# Minibinder mutations at a strand-and-loop site

An arginine projects from a loop of the target, a Tat pathway signal sequence domain protein from Acetobacteraceae, beside strands bearing both hydrophobic and polar side chains. A helical minibinder of 94 residues is modelled against this site. All structures are predicted, and the binding outcomes are computed from them rather than measured.

Target sequence: MRKLLLAAFAAASLAGPVLAQGSAVPGSAGGGHGHADQGPHGGRMQDVVGVHAELLVIERKVTIHLYDEGSKPVPAAGFSGSLLIGTGQAREVVQLAPGEGNSLVGEARTAPARGAAVTMQIKNPAGRSAQARF

Starting binder sequence: GEEEAEELVDELFDKLENIGDDREFALYAFYSFLREYREEFDEATFEIILRRLRRYARRRNRRIGRDLMKILEYFYENPDDDEATDRLVERILQ

A model of the two together, with the target as the first chain:
């Protein structure tokens, strides 16, 4: 018998794919009710304040990528926002700050559970704000 | 400085205004703000926030405004005891 080392199959979470859910056909083209589609990085999508927002969570790092109506990246400068995440005593609000390019970035105190519900409050450069639930 | 505190408080209240009547989001946004800026939190900042909360309760949302005032006062009186303030927030939301 060949020497088979027991590889602990840690299902290595693929970084992008951990939060990636395959691209769906645009089934919500007529909607706009916050149907959660997959974004370019595999994150959950929501429409708010005239942009498309993609949520990515990797460990404690939370990222919102912004795209215009034509799906082009929008600079995050001038936007502000926060996320309400967690349940019970783990409930917290994470402040978002502009990162590189089209990203708003924050760090949670507790790594959110996979697929956890996230409520976002976001304000665009024109001063308009709204909530979206992912 | 007092000018820096005023700007910070303005940012907080802009966020509260934009949250609207989502009580849970408002309470946790406010509490997370207090925790994040704890080291910049002095008596002058406390008084500015308290005055703005009285206005908020009168003009925007009485229930949320009173809840936030309870959290602010308790947080100020118990600056090193996050567990106690956590329990207060949970009791308010019950």
């Amino acid at each position: 018998m060949r020497k088979l080392l027991l590889a602990a199959f840690a299902a290595a979470s693929l970084a992008g794919p951990v939060l990636a859910q395959g691209s769906a056909v645009p089934g919500s083209a007529g909607g706009g009710h916050g149907h959660a589609d997959q974004g370019p990085h595999g994150g959950r999508m929501q429409d708010v304040v005239g942009v498309h927002a993609e949520l990515l969570v990797i460990e404690r790092k939370v990222t919102i990528h912004l795209y215009d109506e034509g799906s082009k990246p929008v600079p995050a400068a001038g936007f502000s926002g926060s996320l309400l995440i967690g349940t019970g005593q783990a409930r917290e609000v994470v402040q978002l700050a502009p990162g590189e390019g089209n990203s708003l970035v924050g760090e949670a105190r507790t790594a959110p559970a996979r697929g956890a519900a996230v409520t976002m409050q976001i304000k665009n450069p024109a001063g308009r704000s709204a909530q979206a639930r992912f | 400085g007092e000018e820096e505190a005023e700007e910070l408080v303005d940012e907080l209240f802009d966020k509260l205004e934009n949250i609207g009547d989502d009580r849970e989001f408002a309470l946790y946004a406010f509490y997370s703000f207090l925790r994040e800026y704890r080291e910049e939190f002095d008596e002058a900042t406390f008084e500015i926030i308290l005055r703005r909360l009285r206005r908020y309760a009168r003009r925007r949302n009485r229930r949320i405004g009173r809840d936030l005032m309870k959290i602010l006062e308790y947080f100020y009186e118990n600056p090193d005891d996050d567990e106690a303030t956590d329990r207060l927030v949970e009791r308010i939301l019950q």

Binder helix 2 forms the initial interface, with Glu24 and Tyr28 meeting target Arg91 and Phe25, Ala29 and Ser32 facing the strands. Each mutant is compared with the parent sequence, the best design up to that point.

## 1. Phe25Asn

The binder bearing Phe25Asn is predicted to bind far worse than the parent sequence. Phe25 lies against target Ser82, Leu83, Leu84, Thr119 and Gln121, whereas the mutant cannot be placed reliably. A small polar amide probably cannot replace the ring's broad packing surface.

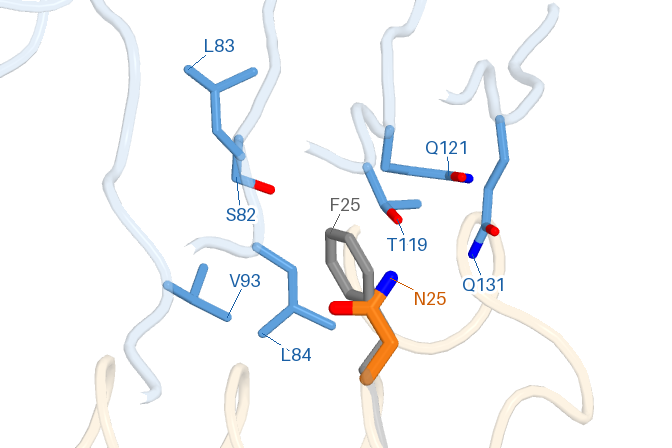
Phe25Asn superposed on the parent pose, with the old side chain gray, the new one orange and target residues, including Leu84 and Gln121, blue. Each close-up shows one of several predicted models, with close polar atoms joined by dashes; the text goes by what most predictions agree on, which may be fewer bonds.

## 2. Asp14Phe and Tyr28Arg

With Asp14Phe and Tyr28Arg present, the binder's hold is expected to loosen greatly. Asp14 has no stable target partner, while Tyr28 rests on target Leu84 and Arg91. The mutant's pose is uncertain. Repulsion between the new arginine and target Arg91 is plausible, but neither mutation is tested alone.

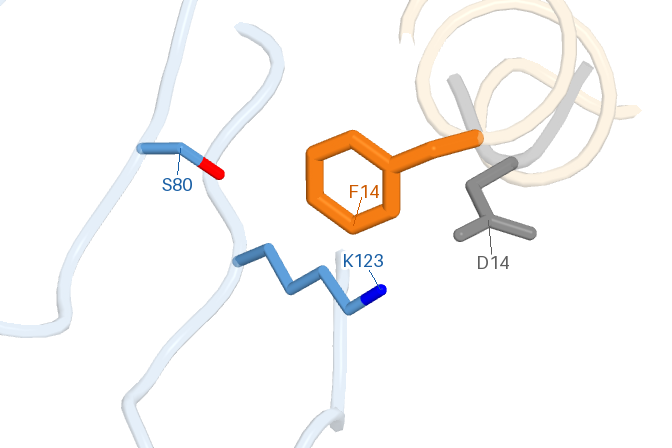
Asp14Phe superposed on the parent pose, with target Ser80 and Lys123.

## 3. Lys15Ala

The model estimates that Lys15Ala greatly boosts binding. Both side chains, on helix 1, only graze target Gln95, so direct contacts do not explain the gain. The pose shifts, suggesting that removing a long, charged side chain lets the binder settle more favorably. Ala15 is carried forward.

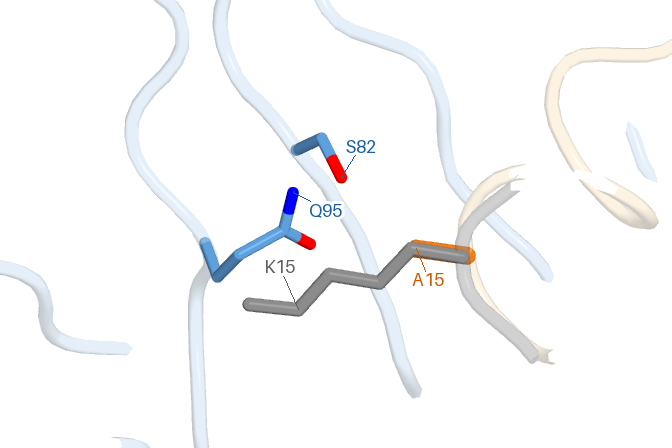
Lys15Ala with target Ser82 and Gln95, the earlier binder superposed on the new pose.

## 4. Ser32Thr

Ser32Thr produces weaker predicted binding. Threonine keeps the hydrogen bond to the backbone of target Val93 but loses serine's packing there. Binder Ile19 and Glu24 also stop packing against target Gln121 and Arg91, respectively. The added methyl group may disturb a close fit.

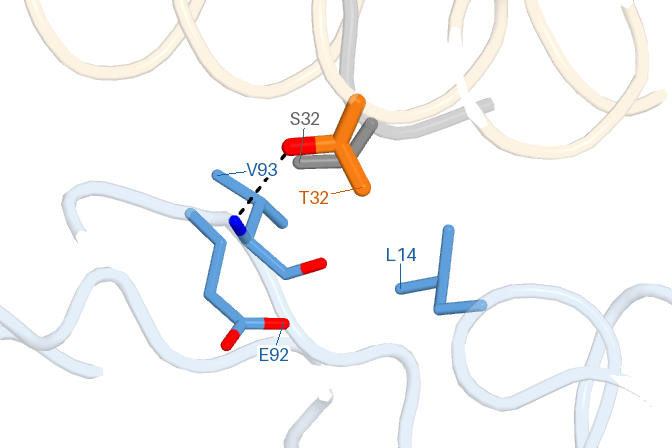
Ser32Thr with target Leu14, Glu92 and Val93.

## 5. Glu11Asp, Asn18Met, Phe25Ala and Leu93Lys

The computed effect of Glu11Asp, Asn18Met, Phe25Ala and Leu93Lys is to weaken binding sharply, leaving no dependable pose. In the parent sequence, Glu11 lacks a steady contact, the Asn18 backbone bonds to target Gln121, and Leu93 brushes target Arg91. Loss of the Phe25 ring is the likeliest cause, though it is not isolated here.

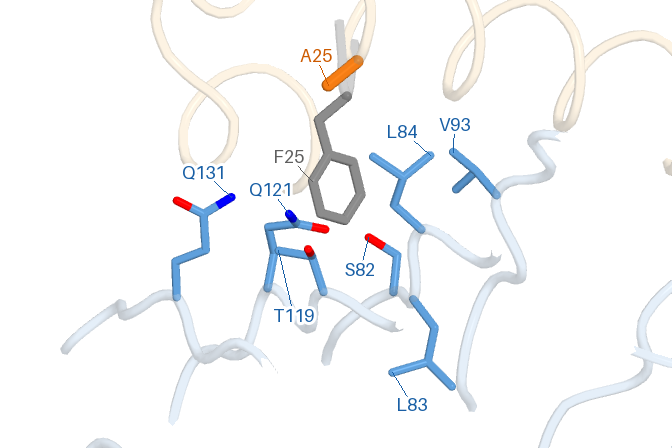
Phe25Ala with target residues including Ser82, Leu84, Val93 and Gln121.

## 6. Glu36Gly and Leu93Arg

Modelled with the target, the Glu36Gly and Leu93Arg mutant appears to be a much weaker binder. It has no reliable placement, which the sparse original contacts do not explain. Glycine might destabilize helix 2, or the new arginine might repel target Arg91, which Leu93 only skims.

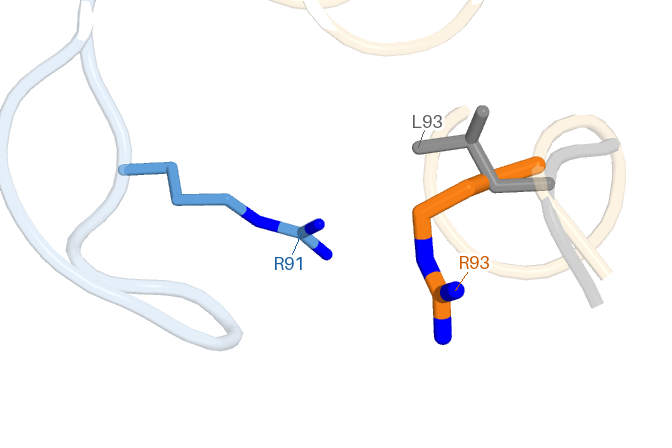
Leu93Arg superposed on the parent pose, with target Arg91.

## 7. Glu7Arg and Leu8Lys

The binder bearing Glu7Arg and Leu8Lys is predicted to bind better than the parent sequence. Neither helix 1 position touches the target consistently, before or after, so the contacts offer no explanation. Both mutations are carried forward.

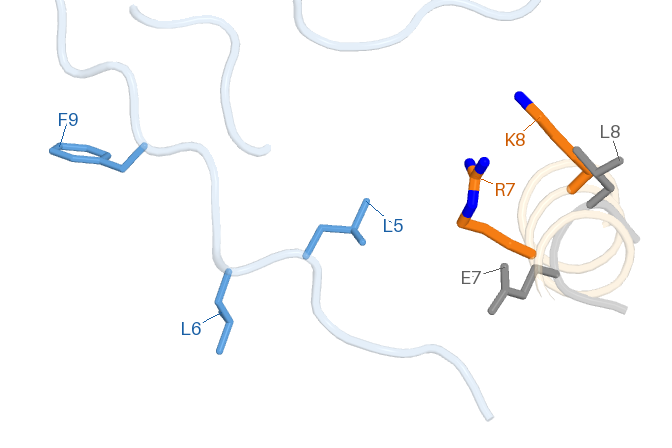
Glu7Arg and Leu8Lys with target Leu5, Leu6 and Phe9.

## 8. Phe25Ile

With Phe25Ile present, the binder's hold is expected to loosen severely. The ring's packing across the strands, now including target Val93, gives way to an unresolved pose. Isoleucine is hydrophobic but shorter and branched, which suggests that this patch needs shape and reach as well as nonpolar character.

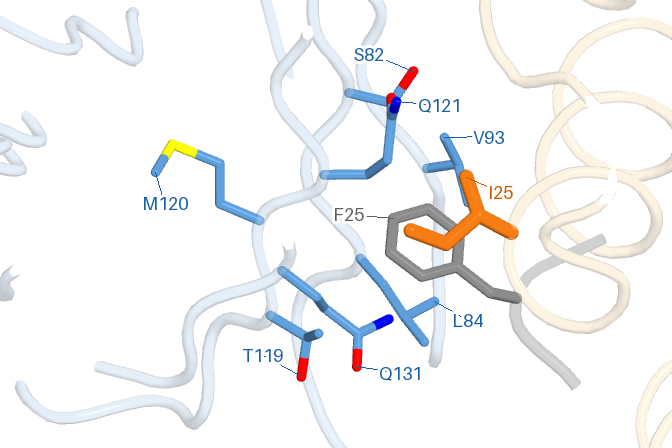
Phe25Ile with target residues including Leu84, Val93, Met120 and Gln121.

## 9. Asn18Thr, Phe25Leu, Tyr28Asp and Arg35Trp

The model estimates that Asn18Thr, Phe25Leu, Tyr28Asp and Arg35Trp greatly diminish binding. In the parent sequence, Asn18 meets target Gln121 and Lys123, Phe25 covers the strands, Tyr28 leans on target Arg91, and Arg35 makes only glancing contacts. No convincing complex remains, perhaps because several packing surfaces change at once.

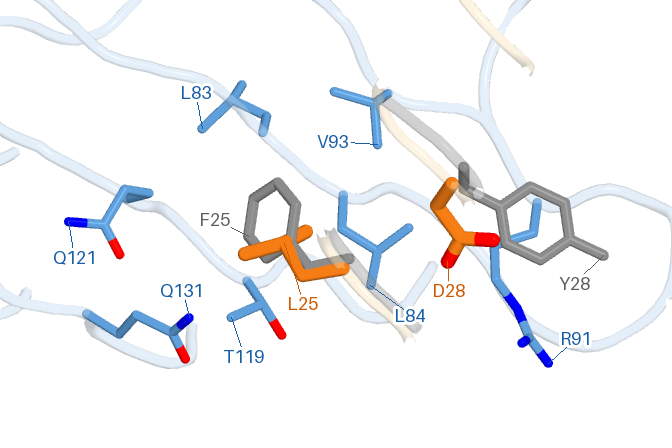
Phe25Leu and Tyr28Asp superposed on the parent pose, with target residues including Leu84, Arg91 and Gln121.

## 10. Ser32Leu

Ser32Leu produces much weaker predicted binding. Serine sits against target Val93 and bonds to its backbone, while the leucine mutant has no well-defined pose. Leucine adds bulk and removes the hydroxyl; together with the milder threonine result, this suggests a tight space suited to a small polar residue.

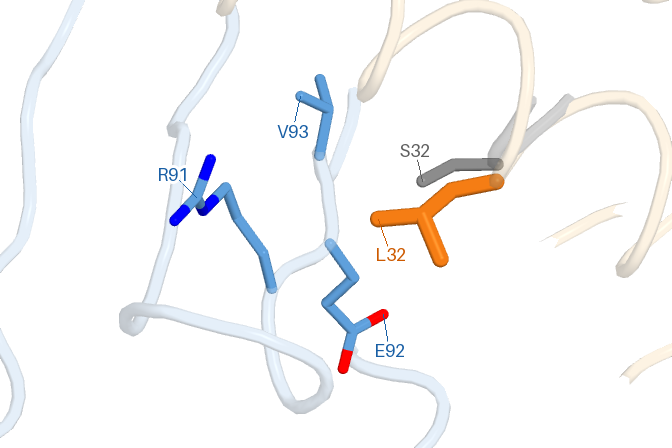
Ser32Leu superposed on the parent pose, with target Arg91, Glu92 and Val93.

## 11. Asp86Phe

The computed effect of Asp86Phe is to leave binding about as it is. On helix 5, the aspartate has no lasting contact, whereas the ring reaches target Gly88, Gln89 and Arg91. Binder Tyr28 and Arg35 also gain packing against target Leu84 and Arg109, respectively. The extra contacts bring no clear benefit, and the mutation is not retained here.

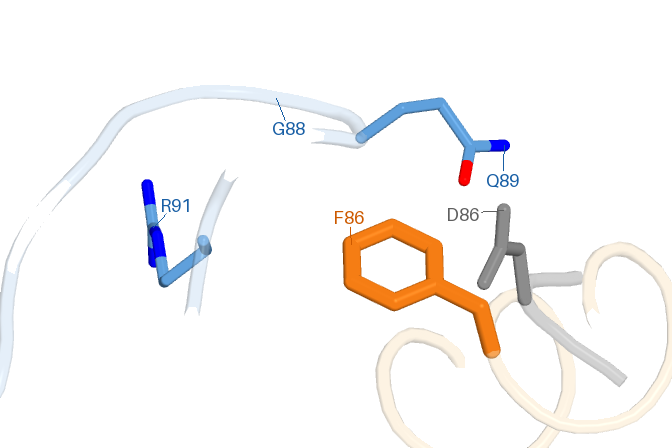
Asp86Phe with target Gly88, Gln89 and Arg91.

## 12. Lys8Leu, Asp22Asn, Phe30Leu and Asp86Phe

Modelled with the target, the mutant combining Lys8Leu, Asp22Asn, Phe30Leu and Asp86Phe appears to be a stronger binder. In a binder loop, Asn22 keeps aspartate's hydrogen bond to target Gln131 and adds a bond and packing with target Gln121, possibly because an amide can donate as well as accept. Phe86 meets target Gly88 and Gln89, while binder positions 8 and 30 still lack steady contacts.

The pose shifts: Ala15 settles against target Gln95, and Asn18 exchanges its backbone bond to target Gln121 for bonds to target Ser82 and the Gly81 backbone. Glu24 loses its salt bridge to target Arg91, and Phe25 leaves target Val93. No single mutation can be credited. All four are carried forward, restoring the original Leu8.

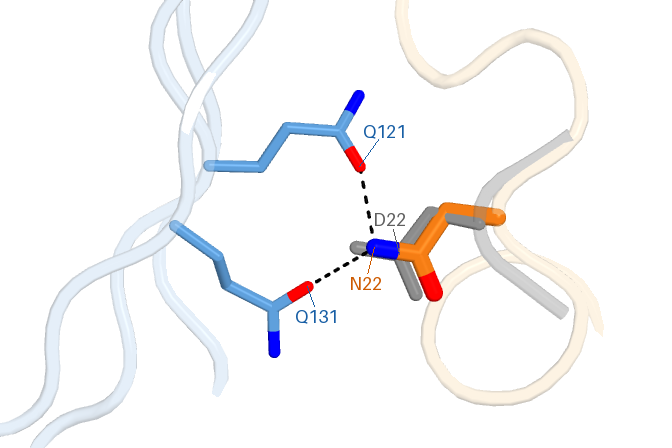
Asp22Asn with target Gln121 and Gln131, the earlier binder superposed on the new pose.

## 13. Asn18Ala, Ala29Gly, Arg35Ser and Glu90Arg

The binder bearing Asn18Ala, Ala29Gly, Arg35Ser and Glu90Arg is predicted to bind far worse than the parent sequence. Ala18 gives up hydrogen bonds to target Ser80, Gly81, Ser82 and Gln95, and Gly29 scarcely reaches target Val93. Ser35 loses bonds to the target backbone at Gln89 and Arg91, and Arg90 forfeits a salt bridge with target Arg91. Any of these losses could contribute.

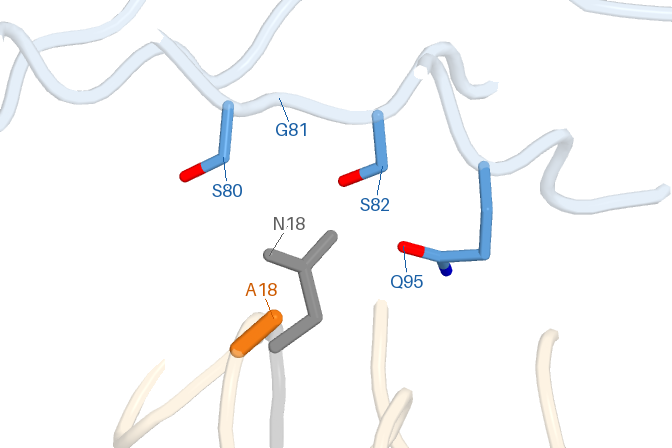
Asn18Ala with target Ser80, Gly81, Ser82 and Gln95.

## 14. Glu83Arg

With Glu83Arg present, the binder's hold is expected to stay about the same. Arginine preserves packing against target Gln89, although the backbone hydrogen bond disappears, as does Tyr37 packing against target Arg109. Charge seems to matter little at this helix 5 position, and the parent sequence stands.

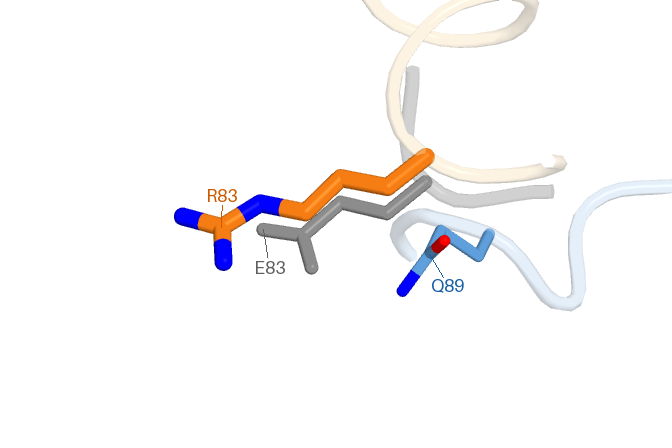
Glu83Arg with target Gln89.

## 15. Glu24Asp, Phe25Tyr, Ala29Ser and Tyr37Phe

The model estimates that Glu24Asp, Phe25Tyr, Ala29Ser and Tyr37Phe sharply diminish binding. Tyr25 adds hydrogen bonds to target Ser82 and Gln121, and Ser32 regains one to target Val93. However, the pose shifts, separating Ala15 from target Gln95 and breaking the Asn18 bonds to target Gly81 and Ser82. Asp24 loses target Leu84, Ser29 only grazes target Val93, and Phe37 loses target Arg109. Accommodating the new hydroxyls may cost more than it returns, but the causes are not separable.

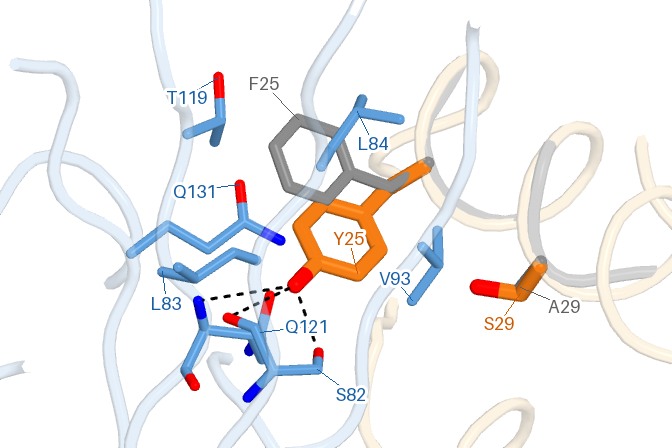
Phe25Tyr and Ala29Ser with target residues including Ser82, Val93 and Gln121, the earlier binder superposed on the new pose.

## 16. Asp82Asn

Asp82Asn produces essentially unaltered predicted binding. A marginal contact with target Gln89 becomes a hydrogen bond, while Tyr37 stops packing against target Arg109. The new bond may be worth little in competition with water. The mutation is not retained.

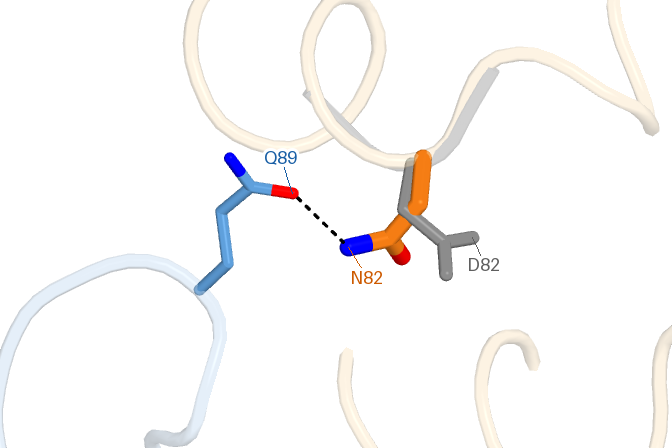
Asp82Asn with target Gln89, the earlier binder superposed on the new pose.

## 17. Tyr28Asn and Tyr31Phe

The computed effect of Tyr28Asn and Tyr31Phe is to weaken binding greatly. Asn28 still touches target Leu84 but loses both packing and a hydrogen bond with target Arg91. Phe31 remains against target Gln89 without a hydroxyl to bond to its backbone. Elsewhere, Phe86 gains packing with target Arg91 and Tyr37 loses it with target Arg109. One or both mutated tyrosines probably help secure the target loop.

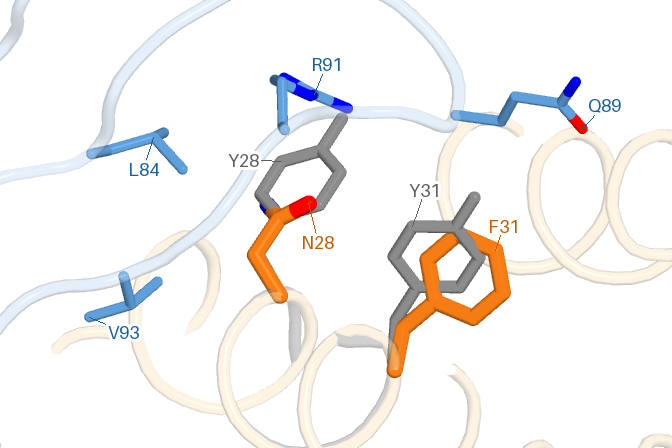
Tyr28Asn and Tyr31Phe with target Leu84, Gln89, Arg91 and Val93, the earlier binder superposed on the new pose.

## 18. Ile19Tyr and Arg35Asp

Modelled with the target, the Ile19Tyr and Arg35Asp mutant appears to be a far weaker binder. Binder position 19 trades its backbone bond to target Gln121 for a bond to target Gln95. Asp35 forms a salt bridge with target Arg109 but abandons arginine's bonds to the loop backbone. The binder shifts, and although Phe25 regains target Val93, Ala15 and Asn18 lose strand contacts. The new pairings apparently do not compensate.

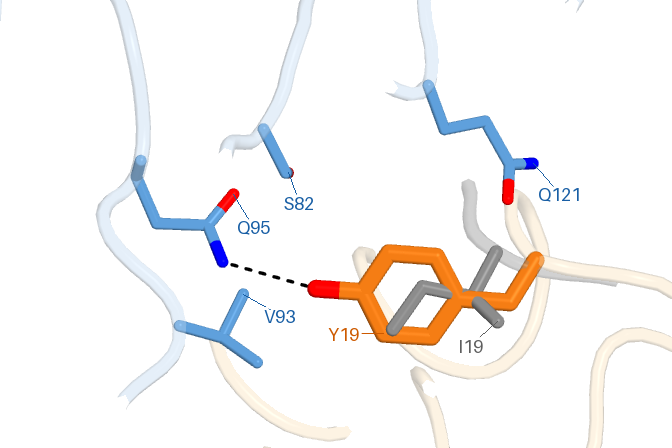
Ile19Tyr with target Ser82, Val93, Gln95 and Gln121, the earlier binder superposed on the new pose.

## 19. Ala15Ser and Phe25Leu

The binder bearing Ala15Ser and Phe25Leu is predicted to bind far worse than the parent sequence. Ser15 stays against target Gln95. Leu25 touches target Leu84, Val93 and Gln121 but misses target Ser82, Leu83, Thr119 and Met120. That smaller footprint is the more likely cause, although serine may contribute.

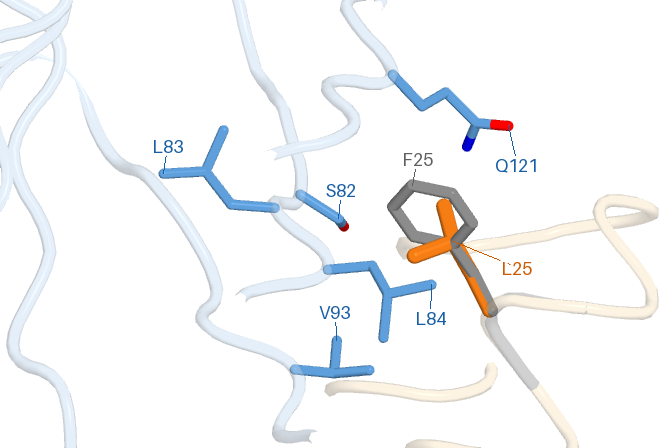
Phe25Leu with target Ser82, Leu83, Leu84, Val93 and Gln121, the earlier binder superposed on the new pose.

## Final design and site preferences

The best design is mutant 12, predicted to bind far better than the starting binder. It differs from the start by Glu7Arg, Lys15Ala, Asp22Asn, Phe30Leu and Asp86Phe.

Final binder sequence: GEEEAERLVDELFDALENIGDNREFALYALYSFLREYREEFDEATFEIILRRLRRYARRRNRRIGRDLMKILEYFYENPDDDEATFRLVERILQ

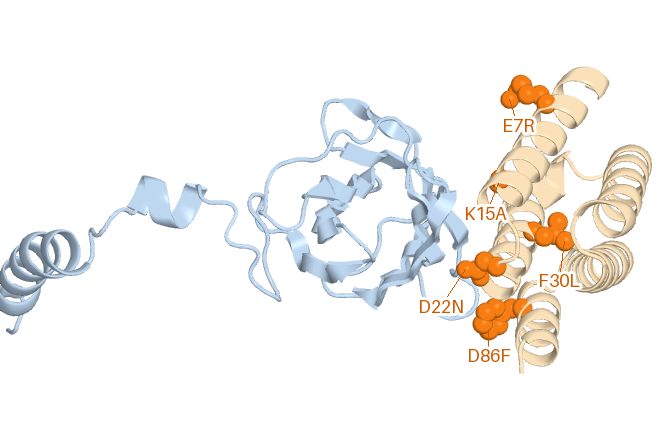
The final complex, with the target pale blue, the binder pale orange and side chains that differ from the start as orange spheres.

Above all, the predictions favor phenylalanine at binder position 25, spread across the target strands around Leu84 and Gln121. Every mutant replacing it fares far worse, although only asparagine and isoleucine are tested alone. Small residues are also preferred at two binder positions: alanine at 15 and serine at 32.

Around this center, the favored design places the amides of Asn18 and Asn22 against polar strand residues, while Tyr28, Tyr31, Arg35 and Glu90 engage the target loop from Gln89 to Arg91. These preferences come from combined mutations and are less certain. Binder positions 82, 83 and 86 tolerate the substitutions tried.

The predictions argue against replacing the central ring, enlarging Ser32 or stripping away the surrounding hydrogen bonds. They also caution against adding contacts for their own sake, especially when the resulting pose sacrifices those of helix 1.